A DUF1832 domain-containing protein from Bacillaceae, possibly represented here by a single domain, posed a problem of mixed chemistry. The helices of its binding site presented leucines and phenylalanines close to acidic and basic side chains, so a binder had to cover the nonpolar surface without stranding the charges. The starting point was a 63-residue minibinder with three helices facing this site. All structures and binding outcomes here were computed, and none was measured.

Target sequence: MAGMKLSKNGFEILQRVMAELEMERPDVLRLAFAKGLTESELIQEREKEEMANIDIPVSVIAKGDDIVLIKHLLIDKVQTQINDEALDKLIISCIEQGLEIMNEELNQLTGADSYFFYLLEKHGIA

Starting binder sequence: MSEELTKDERRRRFFRSLSKRGKREFLKGIAFVIFSDYIVKNASKLSEEGKERALRLALFFLR

In silico complex, binder last:
Amino acid sequence: MAGMKLSKNGFEILQRVMAELEMERPDVLRLAFAKGLTESELIQEREKEEMANIDIPVSVIAKGDDIVLIKHLLIDKVQTQINDEALDKLIISCIEQGLEIMNEELNQLTGADSYFFYLLEKHGIA
Amino acid sequence: MSEELTKDERRRRFFRSLSKRGKREFLKGIAFVIFSDYIVKNASKLSEEGKERALRLALFFLR
């Protein structure tokens, strides 16, 4: 079934994070979405690039009517109206940017345990 | 004397004591907090119904 496509680079990062943090794919995608939404200054539709052979259902992030809420949060973030076609593209862009952020963070750290506590401190959790 | 362990050392001991499933639940909790914080900071632009639904969506990340 058609879904949102990750870039090949995004897929490589996804697999790295899954392996290093021992997390399942949906959980990594949700963390990446949250980080992309929160930490990116700008979310933009991505330019054409090589795509991985993976389809990500939007239901990983939101089911049913909850997708309207994701739409409103993204409209607020990008400061413009979003049609349904652009919505899926912006959701995956948010995930891609989140993965890129996580990848850079992991590059600067010396282990998965350090990353967990880095996240806690960065996001004000404790 | 300061505490026996630094704050970081206590947090590392706690994390290492968790099962593999516990570590996954902990990370899902981090995703929930990050998303919830974003929602709260932008709550003035959502109706009360929208705020409630957004927080329920954040809870979905915990399942």

Each variant was made from, and compared with, the template, meaning the best design up to that point.

## Variant 1: R24N, I34Y and F35M

The sequence containing R24N, I34Y and F35M was predicted to bind the target far more loosely, and the template was kept. In the binder's second helix, Arg24 had only grazed target Glu22 and Met23, whereas Ile34 had rested on target Ala34, Thr38 and His123, and Phe35 on target Phe33, Leu37 and Leu73. No reliable pose emerged. A tyrosine might have crowded the space around position 34, but the loss could not be assigned to any one mutation.

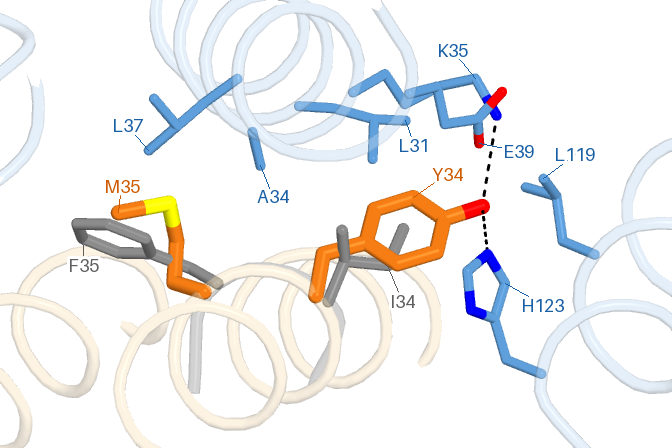
I34Y and F35M near target Ala34, Leu37 and His123, with old side chains gray, new ones orange and target residues blue. Throughout, dashed lines are the polar contacts of just the one model drawn; the description keeps to bonds found in a majority of the models.

## Variant 2: R11H

Following R11H, predicted binding was essentially unaltered, so the template stood. Arg11, in the binder's first helix, had lain against target Phe117 and hydrogen-bonded to the backbone of target Ala126. Histidine kept the Phe117 contact and traded the hydrogen bond for packing against target Leu120, while binder Phe26 picked up target Phe116. These gains and losses may simply have cancelled.

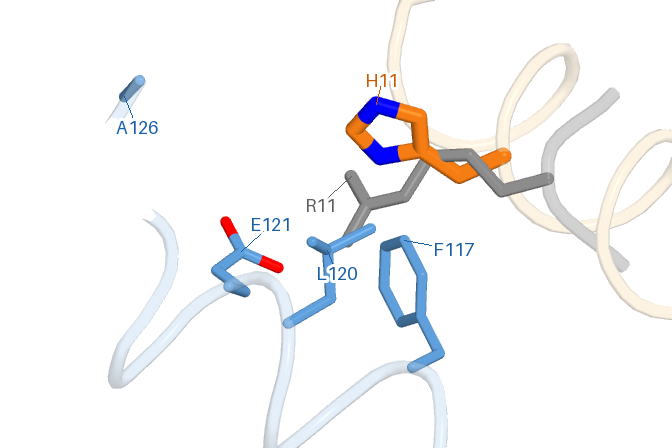
R11H with target Phe117, Leu120, Glu121 and Ala126.

## Variant 3: F35Y

In the F35Y variant, the binder's modelled hold on the target was weaker, and the mutation was dropped. Binder Phe35 had sat among target Phe33, Leu37 and Leu73, and with tyrosine there the binder could not be placed with confidence. The only addition was a hydroxyl, which would presumably have had to shed water and find room among side chains that offered it no hydrogen bond.

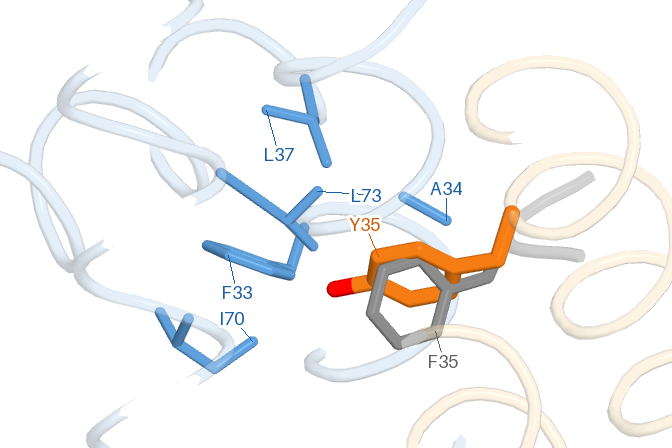
F35Y with target Phe33, Leu37, Ile70 and Leu73.

## Variant 4: R12M

R12M left the binder about equally good in the prediction, and it was not adopted. Both arginine and methionine at this first-helix position leaned on target Phe117. That suggested the aliphatic stretch of the side chain was sufficient for the contact, with little need for a positive charge.

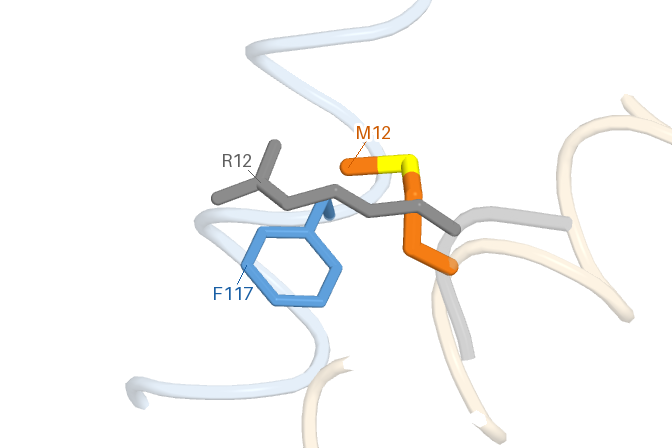
R12M beside target Phe117, with the old binder superposed on the new pose.

## Variant 5: F61E

Predicted affinity for the F61E variant fell sharply, leaving the template in place. Phe61, near the end of the binder's third helix, had packed against target Arg30. A glutamate might seem a natural partner for arginine, yet this variant had no dependable pose. An aromatic ring can cover an arginine's hydrocarbon chain and interact with its charged group, and losing that broad surface was a plausible cause.

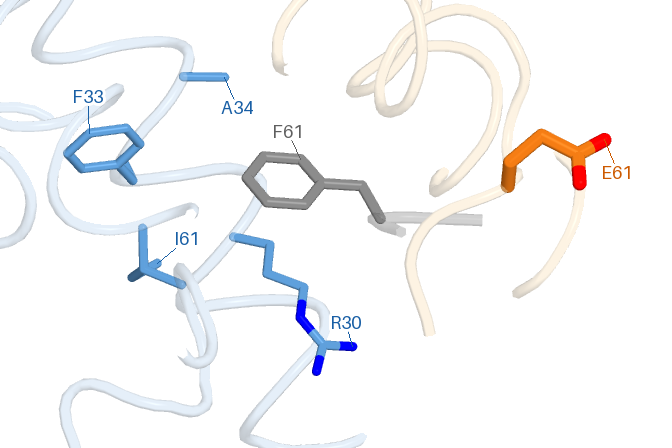
F61E near target Arg30, Phe33, Ala34 and Ile61, with the variant superposed on the earlier design's pose.

## Variant 6: F15L, I34V and F35M

The sequence containing F15L, I34V and F35M was predicted to bind more tightly and became the template. Leu15, in the first helix, preserved the phenylalanine's contacts with target Asp113, Phe116 and Phe117. In the second helix, Val34 still met target Ala34 and His123, added target Lys35, and made a backbone hydrogen bond to target Thr38, where isoleucine had packed. Met35 kept target Leu37 and gained Ala34, giving up Phe33 and Leu73.

Elsewhere, binder Phe26 gained target Phe116, while binder Val33, Leu57 and Phe60 lost target Ile125, Ala62 and Arg30, respectively. Trimming three hydrophobic side chains may have let the helices settle differently, though no single mutation could be credited. F35M had also been in variant 1, so its presence alone did not decide either result.

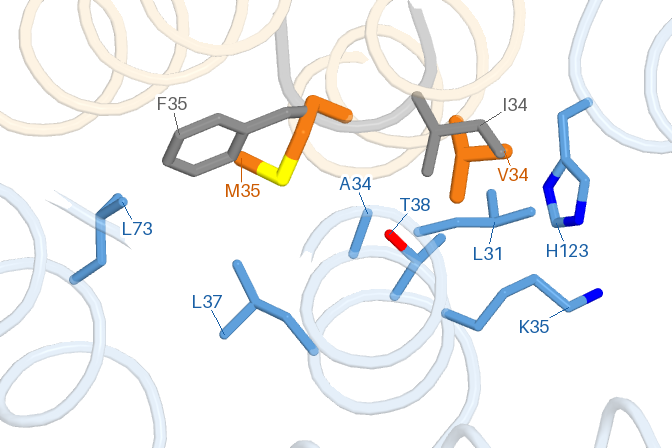
I34V and F35M with target Ala34, Lys35, Leu37, Thr38 and His123.

## Variant 7: F60I

Following F60I, computed binding was reduced, and the mutation was discarded. In the new template, third-helix Phe60 had spread over target Ile61, Ala62 and Lys63. Isoleucine reached none of them and lay against target Asp66 instead. It may have paid for putting a purely nonpolar group beside a carboxylate while supplying none of the ring's packing.

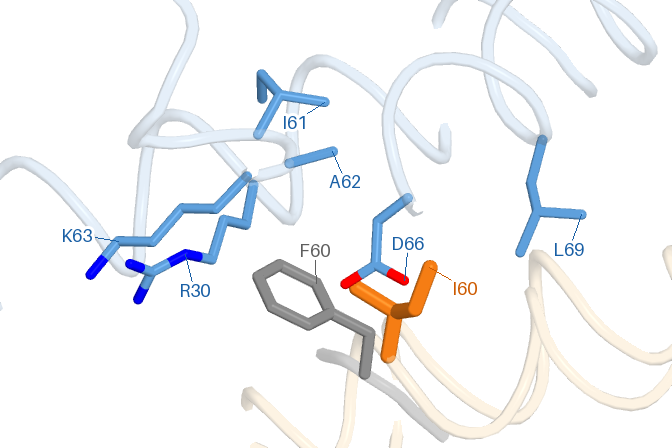
F60I with target Ile61, Ala62, Lys63 and Asp66.

## Variant 8: A31P, V33W and R53Q

In the variant carrying A31P, V33W and R53Q, the predicted hold was far weaker, and none of them was kept. Binder Ala31 had touched target Leu31, binder Val33 had met target Leu120 and His123, and third-helix Arg53 had lain along target Leu69 and His72. The new pose was too uncertain to interpret. Proline, which lacks a backbone NH, could have disrupted the second helix, and tryptophan could have overfilled the valine's space, but these effects were not separable from each other or from R53Q.

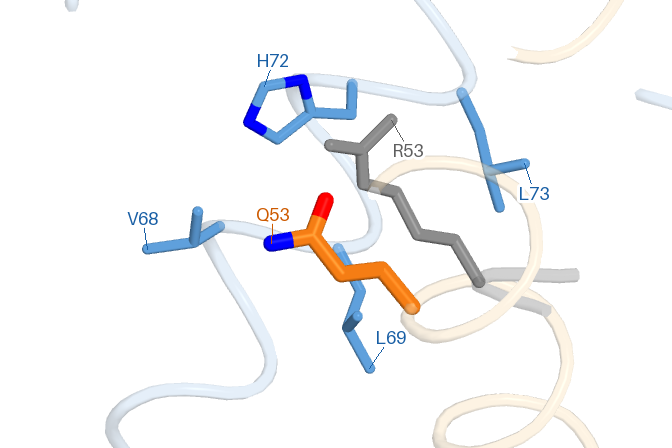
R53Q with target Val68, Leu69, His72 and Leu73.

## Variant 9: L15V

L15V left the binder weaker in the model, so leucine stayed. Valine at this first-helix position still touched target Phe116 and Phe117 but no longer reached target Asp113. Both phenylalanine and leucine had made that contact, suggesting that valine was too short. Its branching next to the backbone also suits a helix less well.

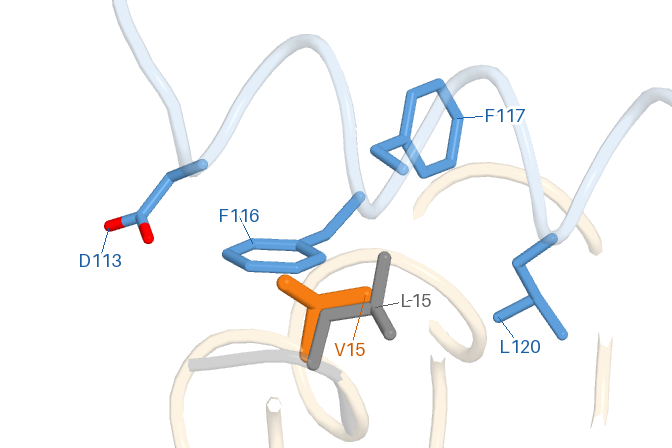
L15V with target Asp113, Phe116, Phe117 and Leu120, the old binder being superposed on the new pose.

## Variant 10: L27Q

Predicted affinity for the L27Q variant went up, and it became the template. Leu27, in the binder's second helix, had packed between target Met23 and Phe116. Glutamine retained both contacts and added a hydrogen bond to the backbone of target Leu21. Its methylenes could apparently do the packing while its amide satisfied a polar group that leucine could not.

The surroundings shifted too. Binder Arg24 gained target Glu24 and binder Val34 gained target Leu31, while binder Leu15 and Lys23 both lost target Phe116.

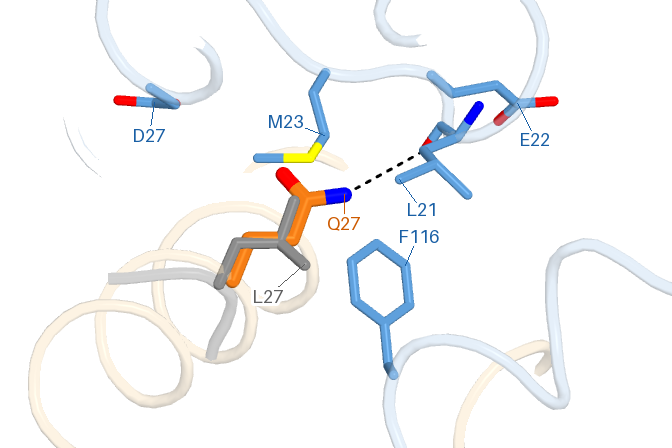
L27Q with target Leu21, Glu22, Met23 and Phe116.

## Variant 11: F60T

The sequence containing F60T was predicted to bind more tightly and took over as the template. Threonine gave up the ring's contacts with target Ile61, Ala62 and Lys63 and only brushed target Asp66, while binder Leu57 lost target Phe33. The contacts did not explain the gain. Since isoleucine had fared worse here, one possibility was that a small polar group sat more comfortably near the aspartate.

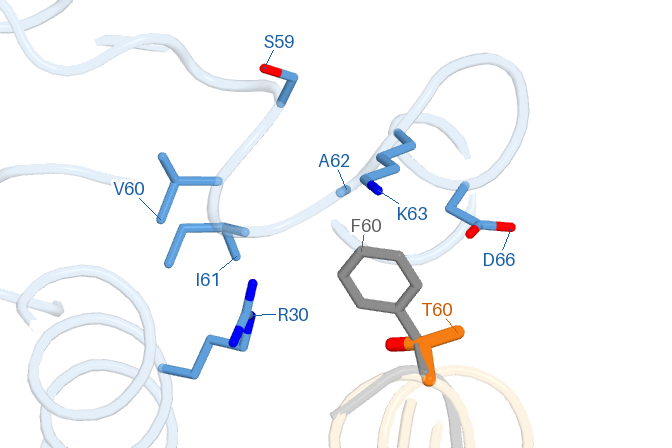
F60T with target Ile61, Ala62, Lys63 and Asp66.

## Variant 12: R53L

Following R53L, predicted binding was reduced, and arginine was retained. Leucine at this third-helix position met the same target residues, Leu69 and His72, so the contacts offered no clear reason. Arg53 had formed a salt bridge with target Asp66 in the starting design, and although that pairing had gone, a positive charge may still have suited the acidic neighborhood.

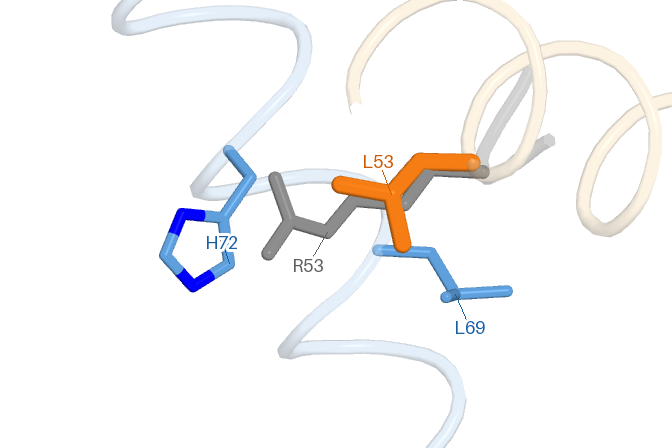
R53L with target Leu69 and His72.

## Variant 13: A31T

In the A31T variant, the modelled hold was about the same, and the template was unchanged. Threonine kept the alanine's contact with target Leu31 and also reached target Arg30, while binder Arg24 lost target Glu24. This spot in the second helix seemed to have room for a slightly larger side chain, with no net reward for filling it.

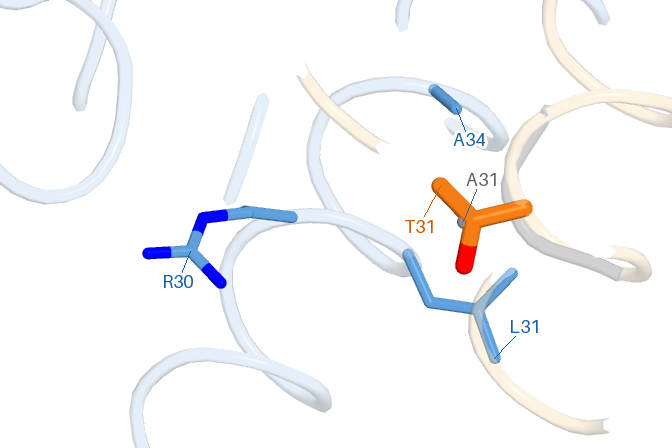
A31T with target Arg30, Leu31 and Ala34.

## Variant 14: K23R, M35N and Y38K

Together, K23R, M35N and Y38K left a far weaker predicted binder and were all discarded. Along the binder's second helix, Lys23 had formed a salt bridge with target Glu22, Met35 had covered target Ala34 and Leu37, and Tyr38 had covered target Leu37 and Thr38. No trustworthy pose was found. K23R conserved the charge, so the likelier trouble was an amide and a charged amine replacing the cover over target Leu37, although neither was tested alone.

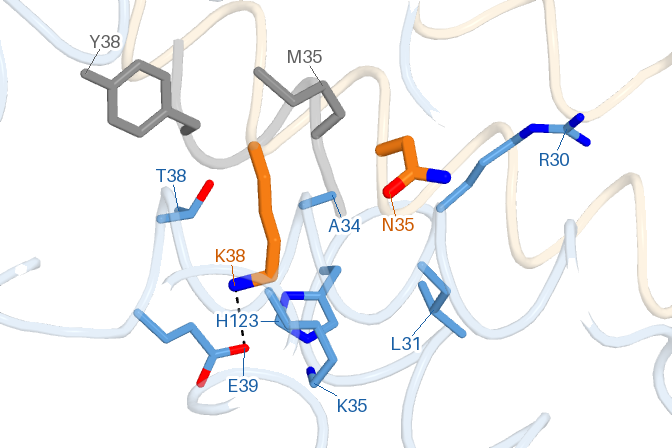
Y38K and M35N with target Ala34, Lys35, Thr38 and Glu39.

## Variant 15: F61E

Predicted affinity for F61E, now made on the updated template, again dropped steeply, and the binder kept its phenylalanine. This time the contacts could be read: glutamate lay against target Arg30, as the ring had, and formed a salt bridge with it. Binder Met35 gained target Phe33, and binder Arg24 lost target Glu24. An ion pair must repay the cost of stripping water from both charges, and this one apparently could not replace the aromatic surface.

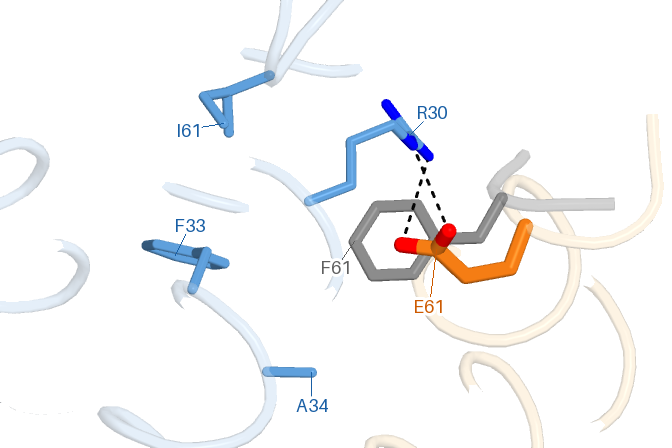
F61E with target Arg30, Phe33, Ala34 and Ile61.

## Variant 16: D37V

The sequence containing D37V was predicted to bind far more loosely, and the template stood. Asp37, in the binder's second helix, had touched target Thr38 and His123 and hydrogen-bonded to the histidine. Valine packed against target His123 and Ile125 but lost both the hydrogen bond and Thr38.

Binder Lys7 gained a salt bridge with target Glu121, and binder Val33 regained target Ile125. However, binder Arg24, Phe26 and Ala31 lost their packing on target Asp27, Leu120 and Leu31, respectively. Losses so far along the helix suggested that the aspartate had helped to position it.

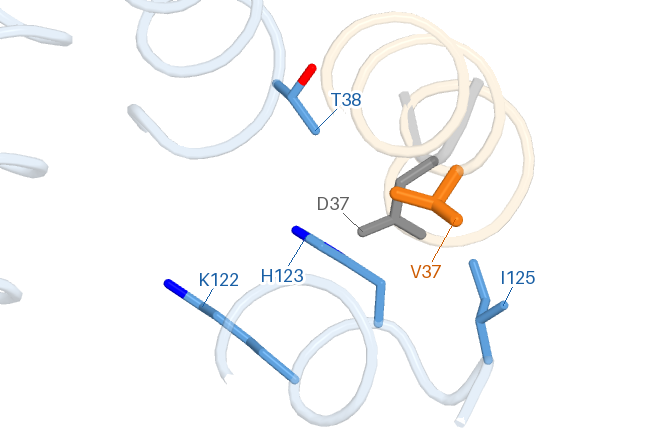
D37V with target Thr38, Lys122, His123 and Ile125.

## The final design

The best design was variant 11, which carried F15L, L27Q, I34V, F35M and F60T. It was predicted to bind far better than the starting sequence, with a confidently modelled interface.

Final binder sequence: MSEELTKDERRRRFLRSLSKRGKREFQKGIAFVVMSDYIVKNASKLSEEGKERALRLALTFLR

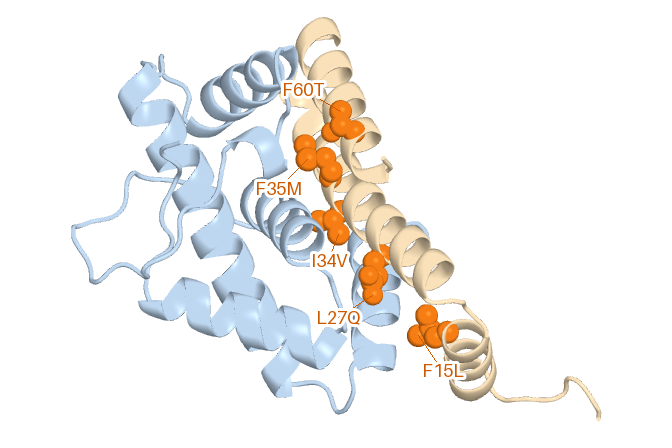
The final complex, with the target pale blue, the binder pale orange and side chains that differ from the start shown as orange spheres.

## What this target wanted

The predictions favored an interface built around the binder's second helix. Its Phe26, Ile30 and Val33 covered the target patch formed by Phe116, Phe117, Leu119 and Leu120, while its Ala31, Val34, Met35 and Tyr38 covered target Leu31, Ala34 and Leu37. Binder Leu15 and Leu57 added nonpolar contacts from the flanking helices. Small side chains suited position 31, position 15 preferred leucine to valine, and the valine and methionine at 34 and 35 were supported only in combination with F15L.

Polar groups were favored at particular spots: glutamine at binder position 27 near the backbone of target Leu21, aspartate at 37 against target His123, arginine at 53 and threonine at 60. Binder Arg11, Lys23 and Arg24 paired with target Glu121, Glu22 and Asp27, though positions 11 and 12 each tolerated a substitution. Target Arg30 was better served by phenylalanine at binder position 61 than by an opposite charge.

The models argued against glutamate at binder position 61, tyrosine at 35, and aliphatic replacements at 37, 53 and 60. Less certainly, because these came only in combination, they also discouraged proline at 31, large rings at 33 or 34, and strongly polar side chains over target Leu37.